# Minibinder design against a Methylobacterium metal-dependent phosphohydrolase

The target is a metal-dependent phosphohydrolase from an unclassified Methylobacterium.

Target sequence: MTRPLLLRPLRRTASDAEAFARAVHDTQTDKAGDPYVTHLVRVVGRASAKLAGLPGILSSETVCELLQVAWLHDVIEDTPYDGDHLLAEGFSERVVHGVTTLSNLAETPYPDFIAGIVAHASLPAILVKLSDNEDNADPDRLAKLDAATRARLLAKYEPSMASLRAAARAKGWQDRG

Starting minibinder: MKLFGKTLEELKKILKKLLKEFKEKGYIPELYEKFVKYVENSDDPEIIKALIYAYDFGKNDKKIAENAIEFMKKQIQ

Backbone model:
Amino acid sequence: MTRPLLLRPLRRTASDAEAFARAVHDTQTDKAGDPYVTHLVRVVGRASAKLAGLPGILSSETVCELLQVAWLHDVIEDTPYDGDHLLAEGFSERVVHGVTTLSNLAETPYPDFIAGIVAHASLPAILVKLSDNEDNADPDRLAKLDAATRARLLAKYEPSMASLRAAARAKGWQDRG
Amino acid sequence: MKLFGKTLEELKKILKKLLKEFKEKGYIPELYEKFVKYVENSDDPEIIKALIYAYDFGKNDKKIAENAIEFMKKQIQ
């Protein structure tokens, strides 16, 4: 029997990551009962728009990394799949490192978890996490919650987004807003 | 929007439809033809997919629409 591929890369694409994420999150819903994939689509859209702020000519490799990390960003955190499973699926070490860095499996306090992302993540992964925070902190969505829950979530996400923006800018990203 | 399983030509068709929507909203009146020409000459499906996601999300959010337009401007320069 052939050993697992040593990741002779079948060059995985954003469509491969999309298909995988849709399959593994298929029955997952958010707190409001909406399909979890709707969150993923919004995060992918937000992250894609942030590519406008990258310095220089935008390479296909950077775009592909950002899209794959965005689609996969909750796979390790929310499902039984780990980094080795994603490698076996053919995703690159760079993509898997991004997804792993964005996953809080150790249940680290959130500020320390974000500090780890700032210290260790690539610019594409930082932009994905910023986009994830933005979806979770959407003012229209937060306005529907009771005041105590809204205040707690703002206290969590506002400093996180500020740190992630600063880190992205330090890596050359132009924040347009 | 589901993009896996689509060919490059199908992806280009989707993006051109989104560009037409932006033109009709008045967002890209002088840039539309340059943008369509870029899309037709592209052989990079990853960049085309990223543009689709940015434009599709941006059609309902003016700030995202501005970012999507700037993204494509950078690809043309």

All structures and binding effects here are model predictions, and experiments could show something different.

## The central helix and the N-terminal loop

Round 1 makes A50V and F57S in the starting design, and the pair is predicted to weaken binding. V50 keeps alanine's contact with target L67 and adds target S48 and V63. S57, however, touches only target G45, whereas phenylalanine also lay against R42 and R46. Losing that broad ring surface may outweigh valine's gains, though the two effects cannot be separated. The starting design remains the template.

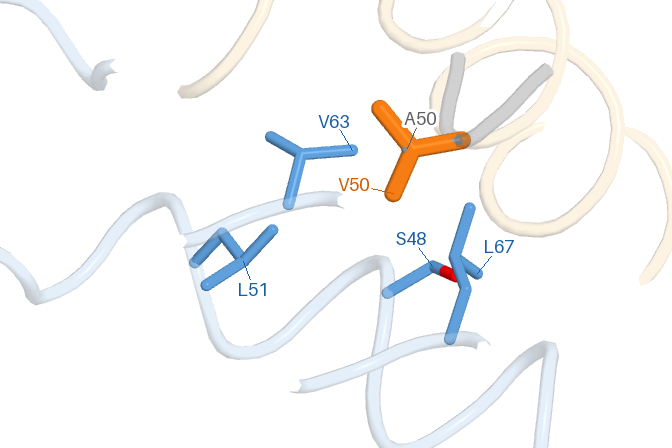
A50V beside target S48, L51, V63 and L67, with the old side chain gray, the new one orange and target residues blue. In every panel, a dashed line is a polar contact in that particular model; the description keeps to bonds found in a majority of the models.

Round 2 combines F4Y with Y53M and is expected to give a stronger binder. In the N-terminal loop, Y4 keeps phenylalanine's contacts with target S15, E18, A19 and R22, including the backbone hydrogen bond to E18. In helix 3, Y53 hydrogen-bonded to target E18 and touched V44, L67 and W71, while M53 rests against target V41 and V44. Flexible methionine may fit this nonpolar patch more comfortably, but neither substitution is tested alone. Both enter the template.

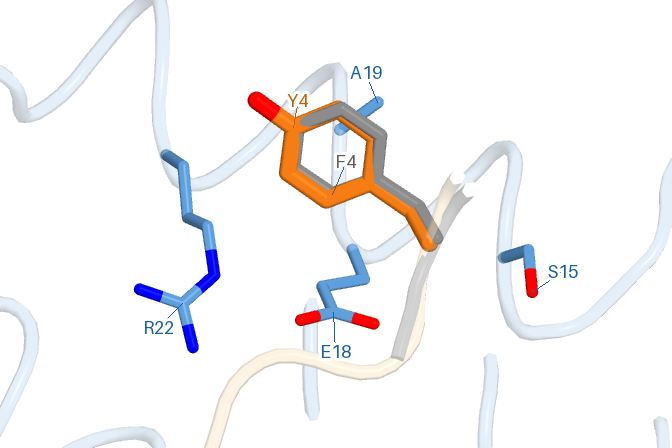
F4Y beside target S15, E18, A19 and R22.

In round 3, E46G with Q75E is expected to reduce affinity sharply. The variant has no reliable placement on the target, so only the old contacts are known. Binder E46 lay against target T13 and C64 and hydrogen-bonded to the backbone of A14, while binder Q75 only grazed target L58. Glycine removes the E46 side chain and may also destabilize helix 3. The template is unchanged.

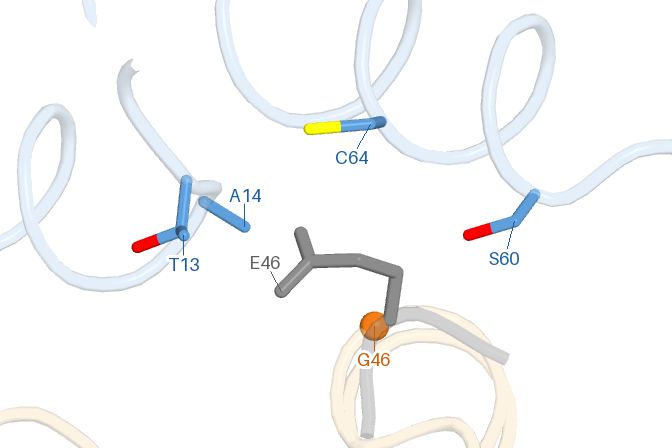
E46G superimposed on the template's pose, near target T13, A14, S60 and C64.

Round 4 brings M53L and K74F, which together are predicted to weaken binding greatly. L53 keeps target V44 but trades V41 for L67. In helix 4, K74 hydrogen-bonded to the backbone of target A52 and L54. Phenylalanine has no side-chain donor and instead lies against target R176. The lost hydrogen bonds and the altered fit of branched leucine could both contribute, and neither substitution is kept.

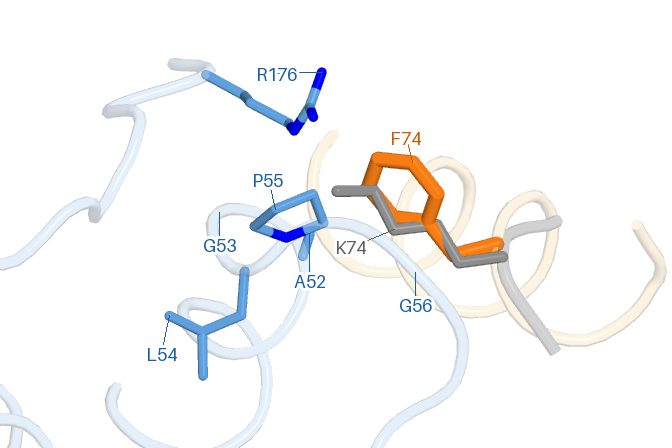
K74F near target A52, L54 and R176.

## Along the target helix from R42 to A52

Round 5, A54M with F57W, is expected to yield a much weaker binder. W57 touches the same target residues as phenylalanine: R42, G45 and R46. Binder A54 sat against target S48 and A49, but methionine reaches L51 and A52 instead. Some contacts appear elsewhere, while binder M1, K2 and L3 lose their hold on target R22 and E18. The added bulk may shift the binder enough to loosen its N-terminal loop. The template stands.

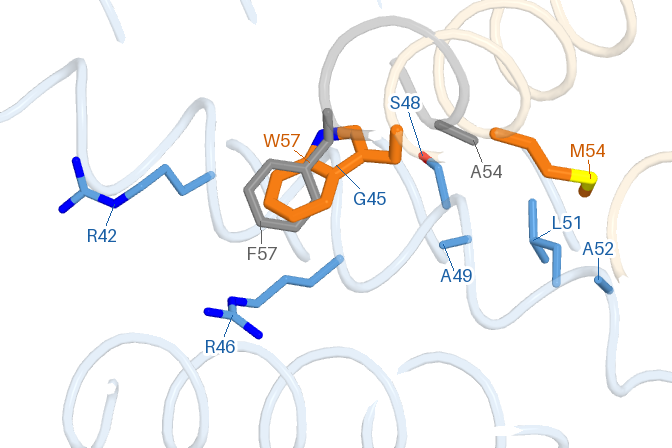
F57W and A54M along target R42, G45, R46, S48, A49, L51 and A52.

Round 6 pairs A54L with F57W and is also predicted to weaken binding severely. This time the model cannot settle on a bound arrangement. Leucine may be harder than methionine to accommodate where alanine met target S48 and A49, although tryptophan could share the blame in both rounds. The pair is dropped.

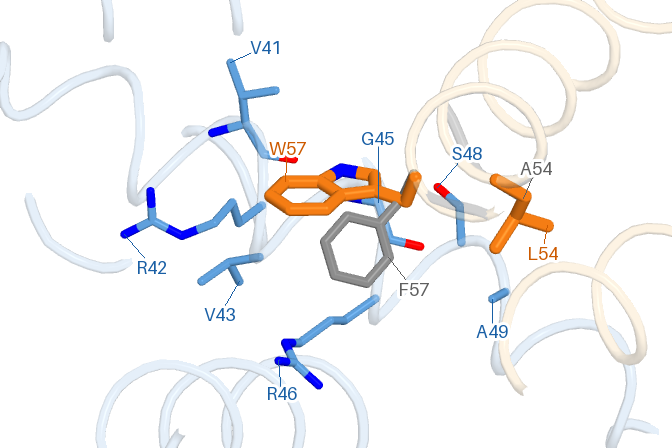
F57W and A54L overlaid on the template's pose, near target R42, G45, R46, S48 and A49.

## Around target R22, L67 and R176

Y4R and E70R, in round 7, are expected to reduce affinity substantially. R4 keeps the backbone hydrogen bond to target E18, but loses tyrosine's packing with S15 and R22 and puts a positive charge near R22. Binder E70 formed a salt bridge with target R176, which R70 replaces with another close pair of like charges. Repulsion at both sites is a plausible explanation, and the template keeps Y4 and E70.

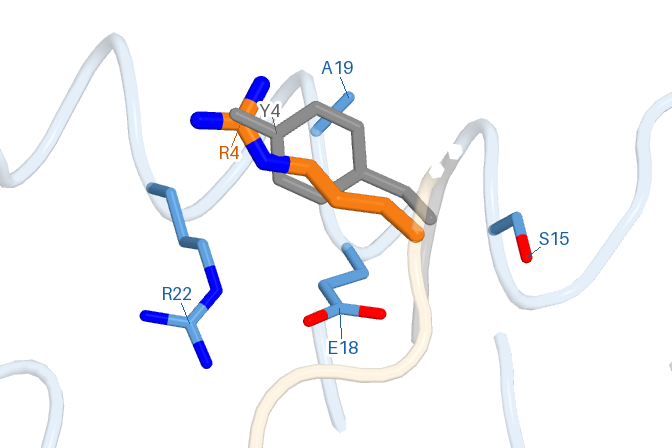
Y4R beside target S15, E18, A19 and R22.

Round 8 introduces L3M and A50F, and the result is expected to be a far weaker binder. No dependable complex emerges. Binder L3 bonded to target E18 through its backbone, which methionine could also do. Suspicion therefore falls more on F50, a large ring where a methyl group met target L67. Neither is carried forward.

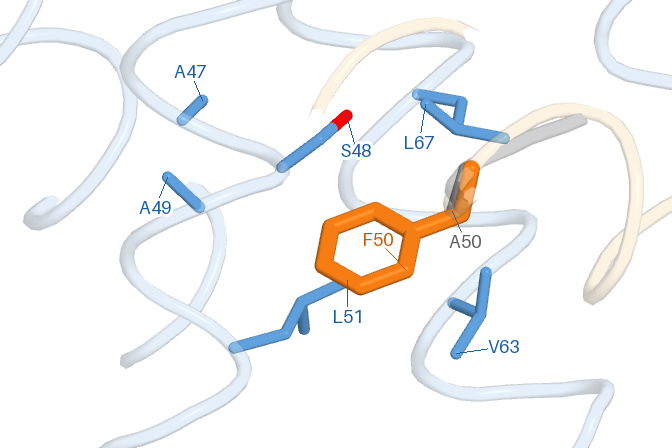
A50F superimposed on the template's pose, near target S48, L51, V63 and L67.

In round 9, N67D with K74Q is predicted to strengthen binding. D67 keeps asparagine's contact with target A49 and adds a salt bridge to target R176. Q74 retains the hydrogen bond to the backbone of target A52 but gives up the one to L54. Its neighbor, binder Q75, now hydrogen-bonds to the backbone of target G56 and L58 and rests against L58. Adding an acid and removing a lysine plausibly suit the positive R176, although the credit cannot be divided. This variant becomes the template.

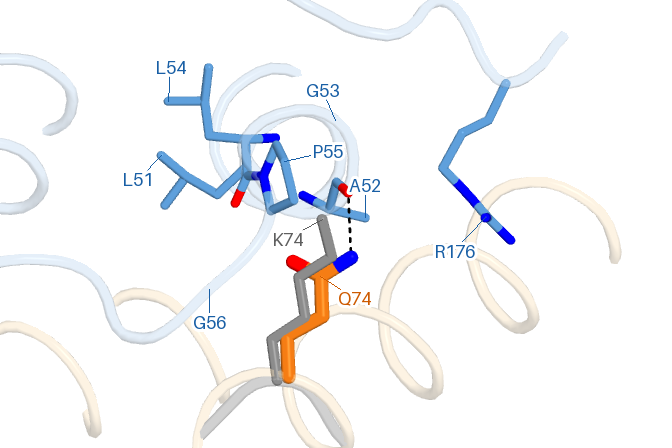
K74Q near target A52, L54, G56 and R176.

Round 10 tries A50Q and M53Q, a combination expected to reduce affinity greatly. The binder's position becomes uncertain. In the template, these two residues cover target L67, V41 and V44, all nonpolar. Amides buried there would probably lose water without finding good hydrogen-bond partners. A50 and M53 stay.

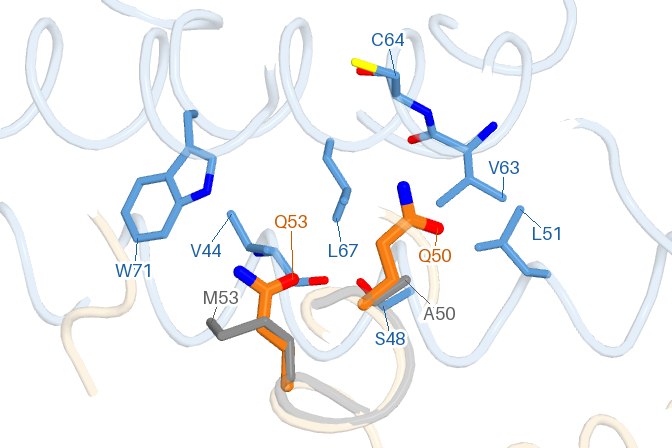
M53Q and A50Q overlaid on the template's pose, near target V44, S48, V63, L67 and W71.

Round 11, D44Q with D67F, is expected to give a weaker binder. Binder D44 hydrogen-bonded to target S60, which glutamine only brushes. F67 touches target A49, R176 and G177 but cannot form the salt bridge, and binder Q75 loses its contacts with target G56 and L58. The added ring surface apparently does not repay these losses, so the template holds.

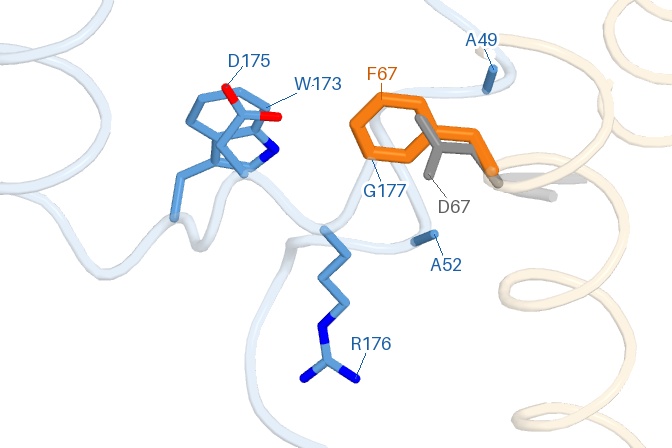
D67F near target A49, A52, R176 and G177.

## Helix 3 and the ends of the interface

In round 12, L3F and A50T are predicted to weaken binding markedly. F3 preserves the backbone hydrogen bond to target E18, and T50 adds target S48 to the existing L67 contact. Elsewhere, binder K2, Y4 and I64 lose touch with target R22, S15 and A49, respectively. Threonine's branched, polar side chain may disturb the fit, but the contacts do not fully explain so large a drop. Both are set aside.

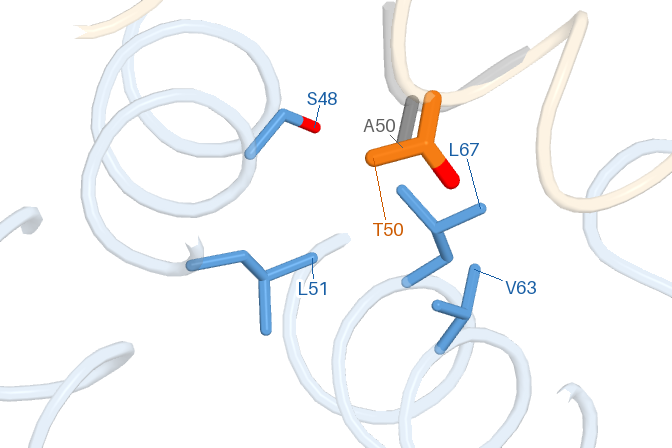
A50T beside target S48, L51, V63 and L67.

Round 13 makes I47V and M53L and is expected to reduce affinity considerably. The shorter V47 hardly reaches target V63, which isoleucine contacted, and L53 keeps target V44 but loses V41. The salt bridge from binder D67 to target R176 also disappears. As in round 4, leucine misses V41, suggesting that methionine's reach matters. The template is retained.

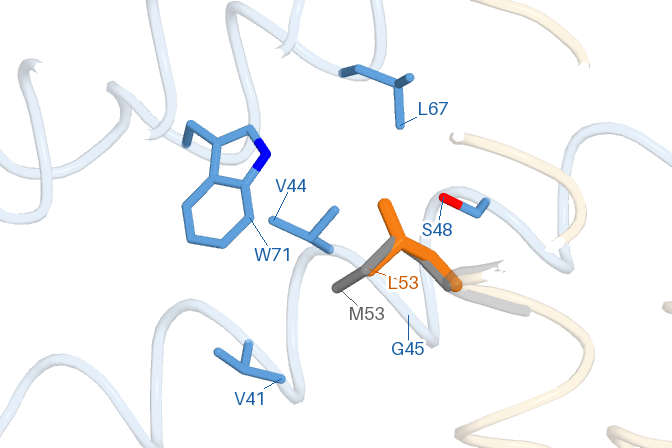
M53L near target V41, V44, L67 and W71.

I47A with A54R, in round 14, is expected to make a much weaker binder. The model offers no trustworthy docking. Alanine likely falls short of target V63, while arginine brings bulk and charge to the close approach at target S48 and A49. Either could be enough, and neither is adopted.

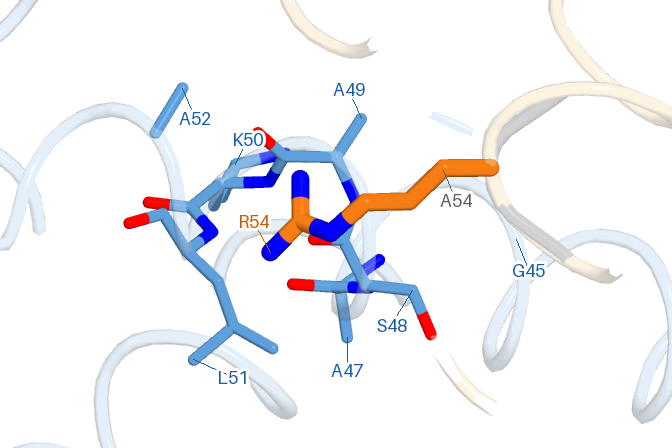
A54R superimposed on the template's pose, near target G45, S48, A49 and A52.

Round 15 combines E46L and D67W, which are predicted to weaken binding drastically. The bound geometry is unresolved. Leucine cannot make glutamate's hydrogen bond to the backbone of target A14, and tryptophan cannot replace aspartate's salt bridge to target R176. Both sites may need polar partners more than extra hydrophobic surface. The template keeps both acids.

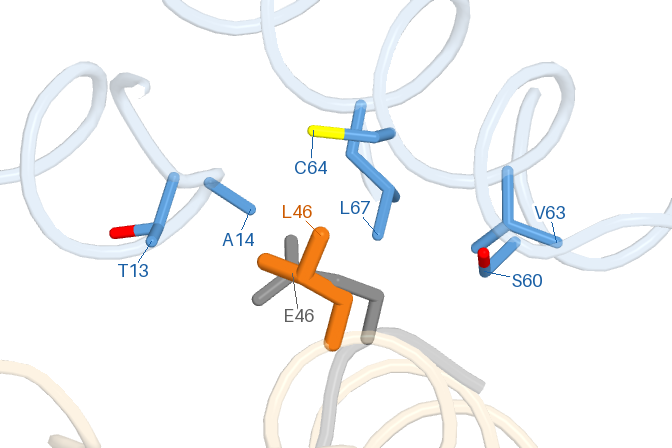
E46L near target T13, A14, S60 and C64.

In round 16, E46M and A54E are expected to reduce affinity steeply. Again, no binding mode can be assigned with assurance. Methionine has roughly glutamate's reach but lacks the carboxylate to bond with target A14, while E54 would crowd a charge against target S48 and A49. The pair is not kept.

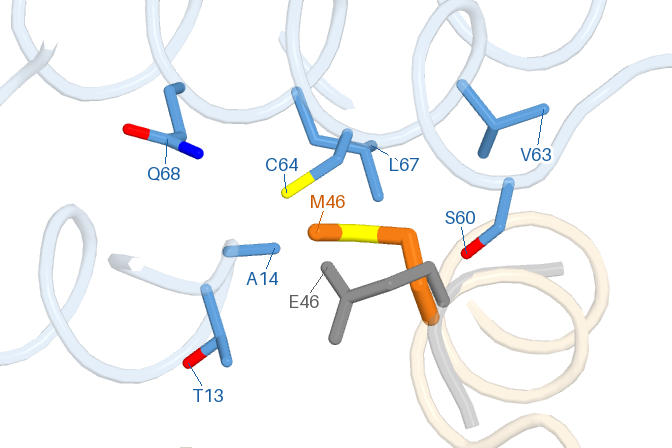
E46M overlaid on the template's pose, near target T13, A14, S60 and C64.

Round 17 pairs I47E with Q75N and is predicted to weaken binding heavily. The modelled complex is too uncertain to show new contacts. Glutamate puts a charge where isoleucine met the nonpolar target V63, and asparagine may be too short to keep glutamine's hydrogen bonds to target G56 and L58. The template stays as it is.

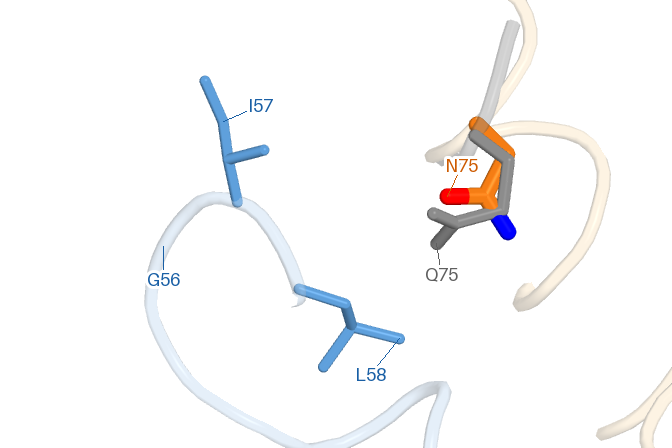
Q75N beside target G56, I57 and L58.

## What the target asks of a binder

The best design overall is the round 9 template, carrying F4Y, Y53M, N67D and K74Q. Its interface is modelled with confidence, and it is expected to be a stronger binder than the starting design.

Final sequence: MKLYGKTLEELKKILKKLLKEFKEKGYIPELYEKFVKYVENSDDPEIIKALIMAYDFGKNDKKIAEDAIEFMKQQIQ

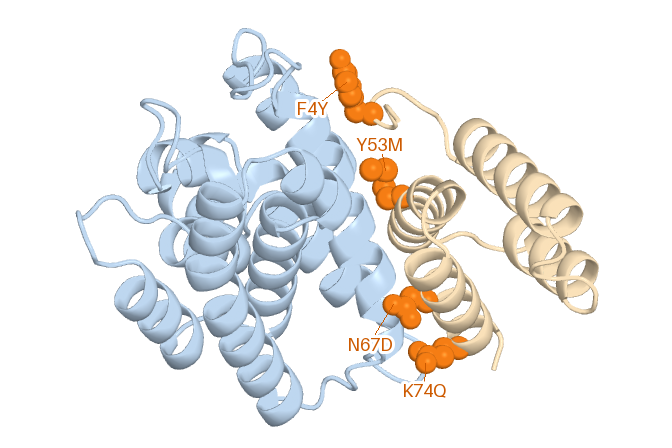
The final complex, with the target pale blue, the binder pale orange and side chains that differ from the start as orange spheres.

Because every round changes two residues, preferences at single positions are inferences. Along binder helix 3, the predictions favor a closely fitted nonpolar face: I47 against target V63, M53 reaching target V41 and V44, and F57 across target R42 and R46. Between them, small alanines suit binder position 50, at target L67, and position 54, at target S48 and A49.

Around that core, the predictions favor an aromatic Y4 against target S15, E18, A19 and R22, and polar side chains elsewhere. Binder D44 bonds to target S60, and E46 to the backbone of target A14. The acids D67 and E70 flank target R176, while Q74 and Q75 bond to the target backbone at A52, G56 and L58.

The predictions argue against enlarging binder A50 or A54, shortening I47, and putting polar groups in the nonpolar core. They also disfavor positive charge near target R22 or R176, and trading the rim's hydrogen bonds and salt bridges for hydrophobic bulk.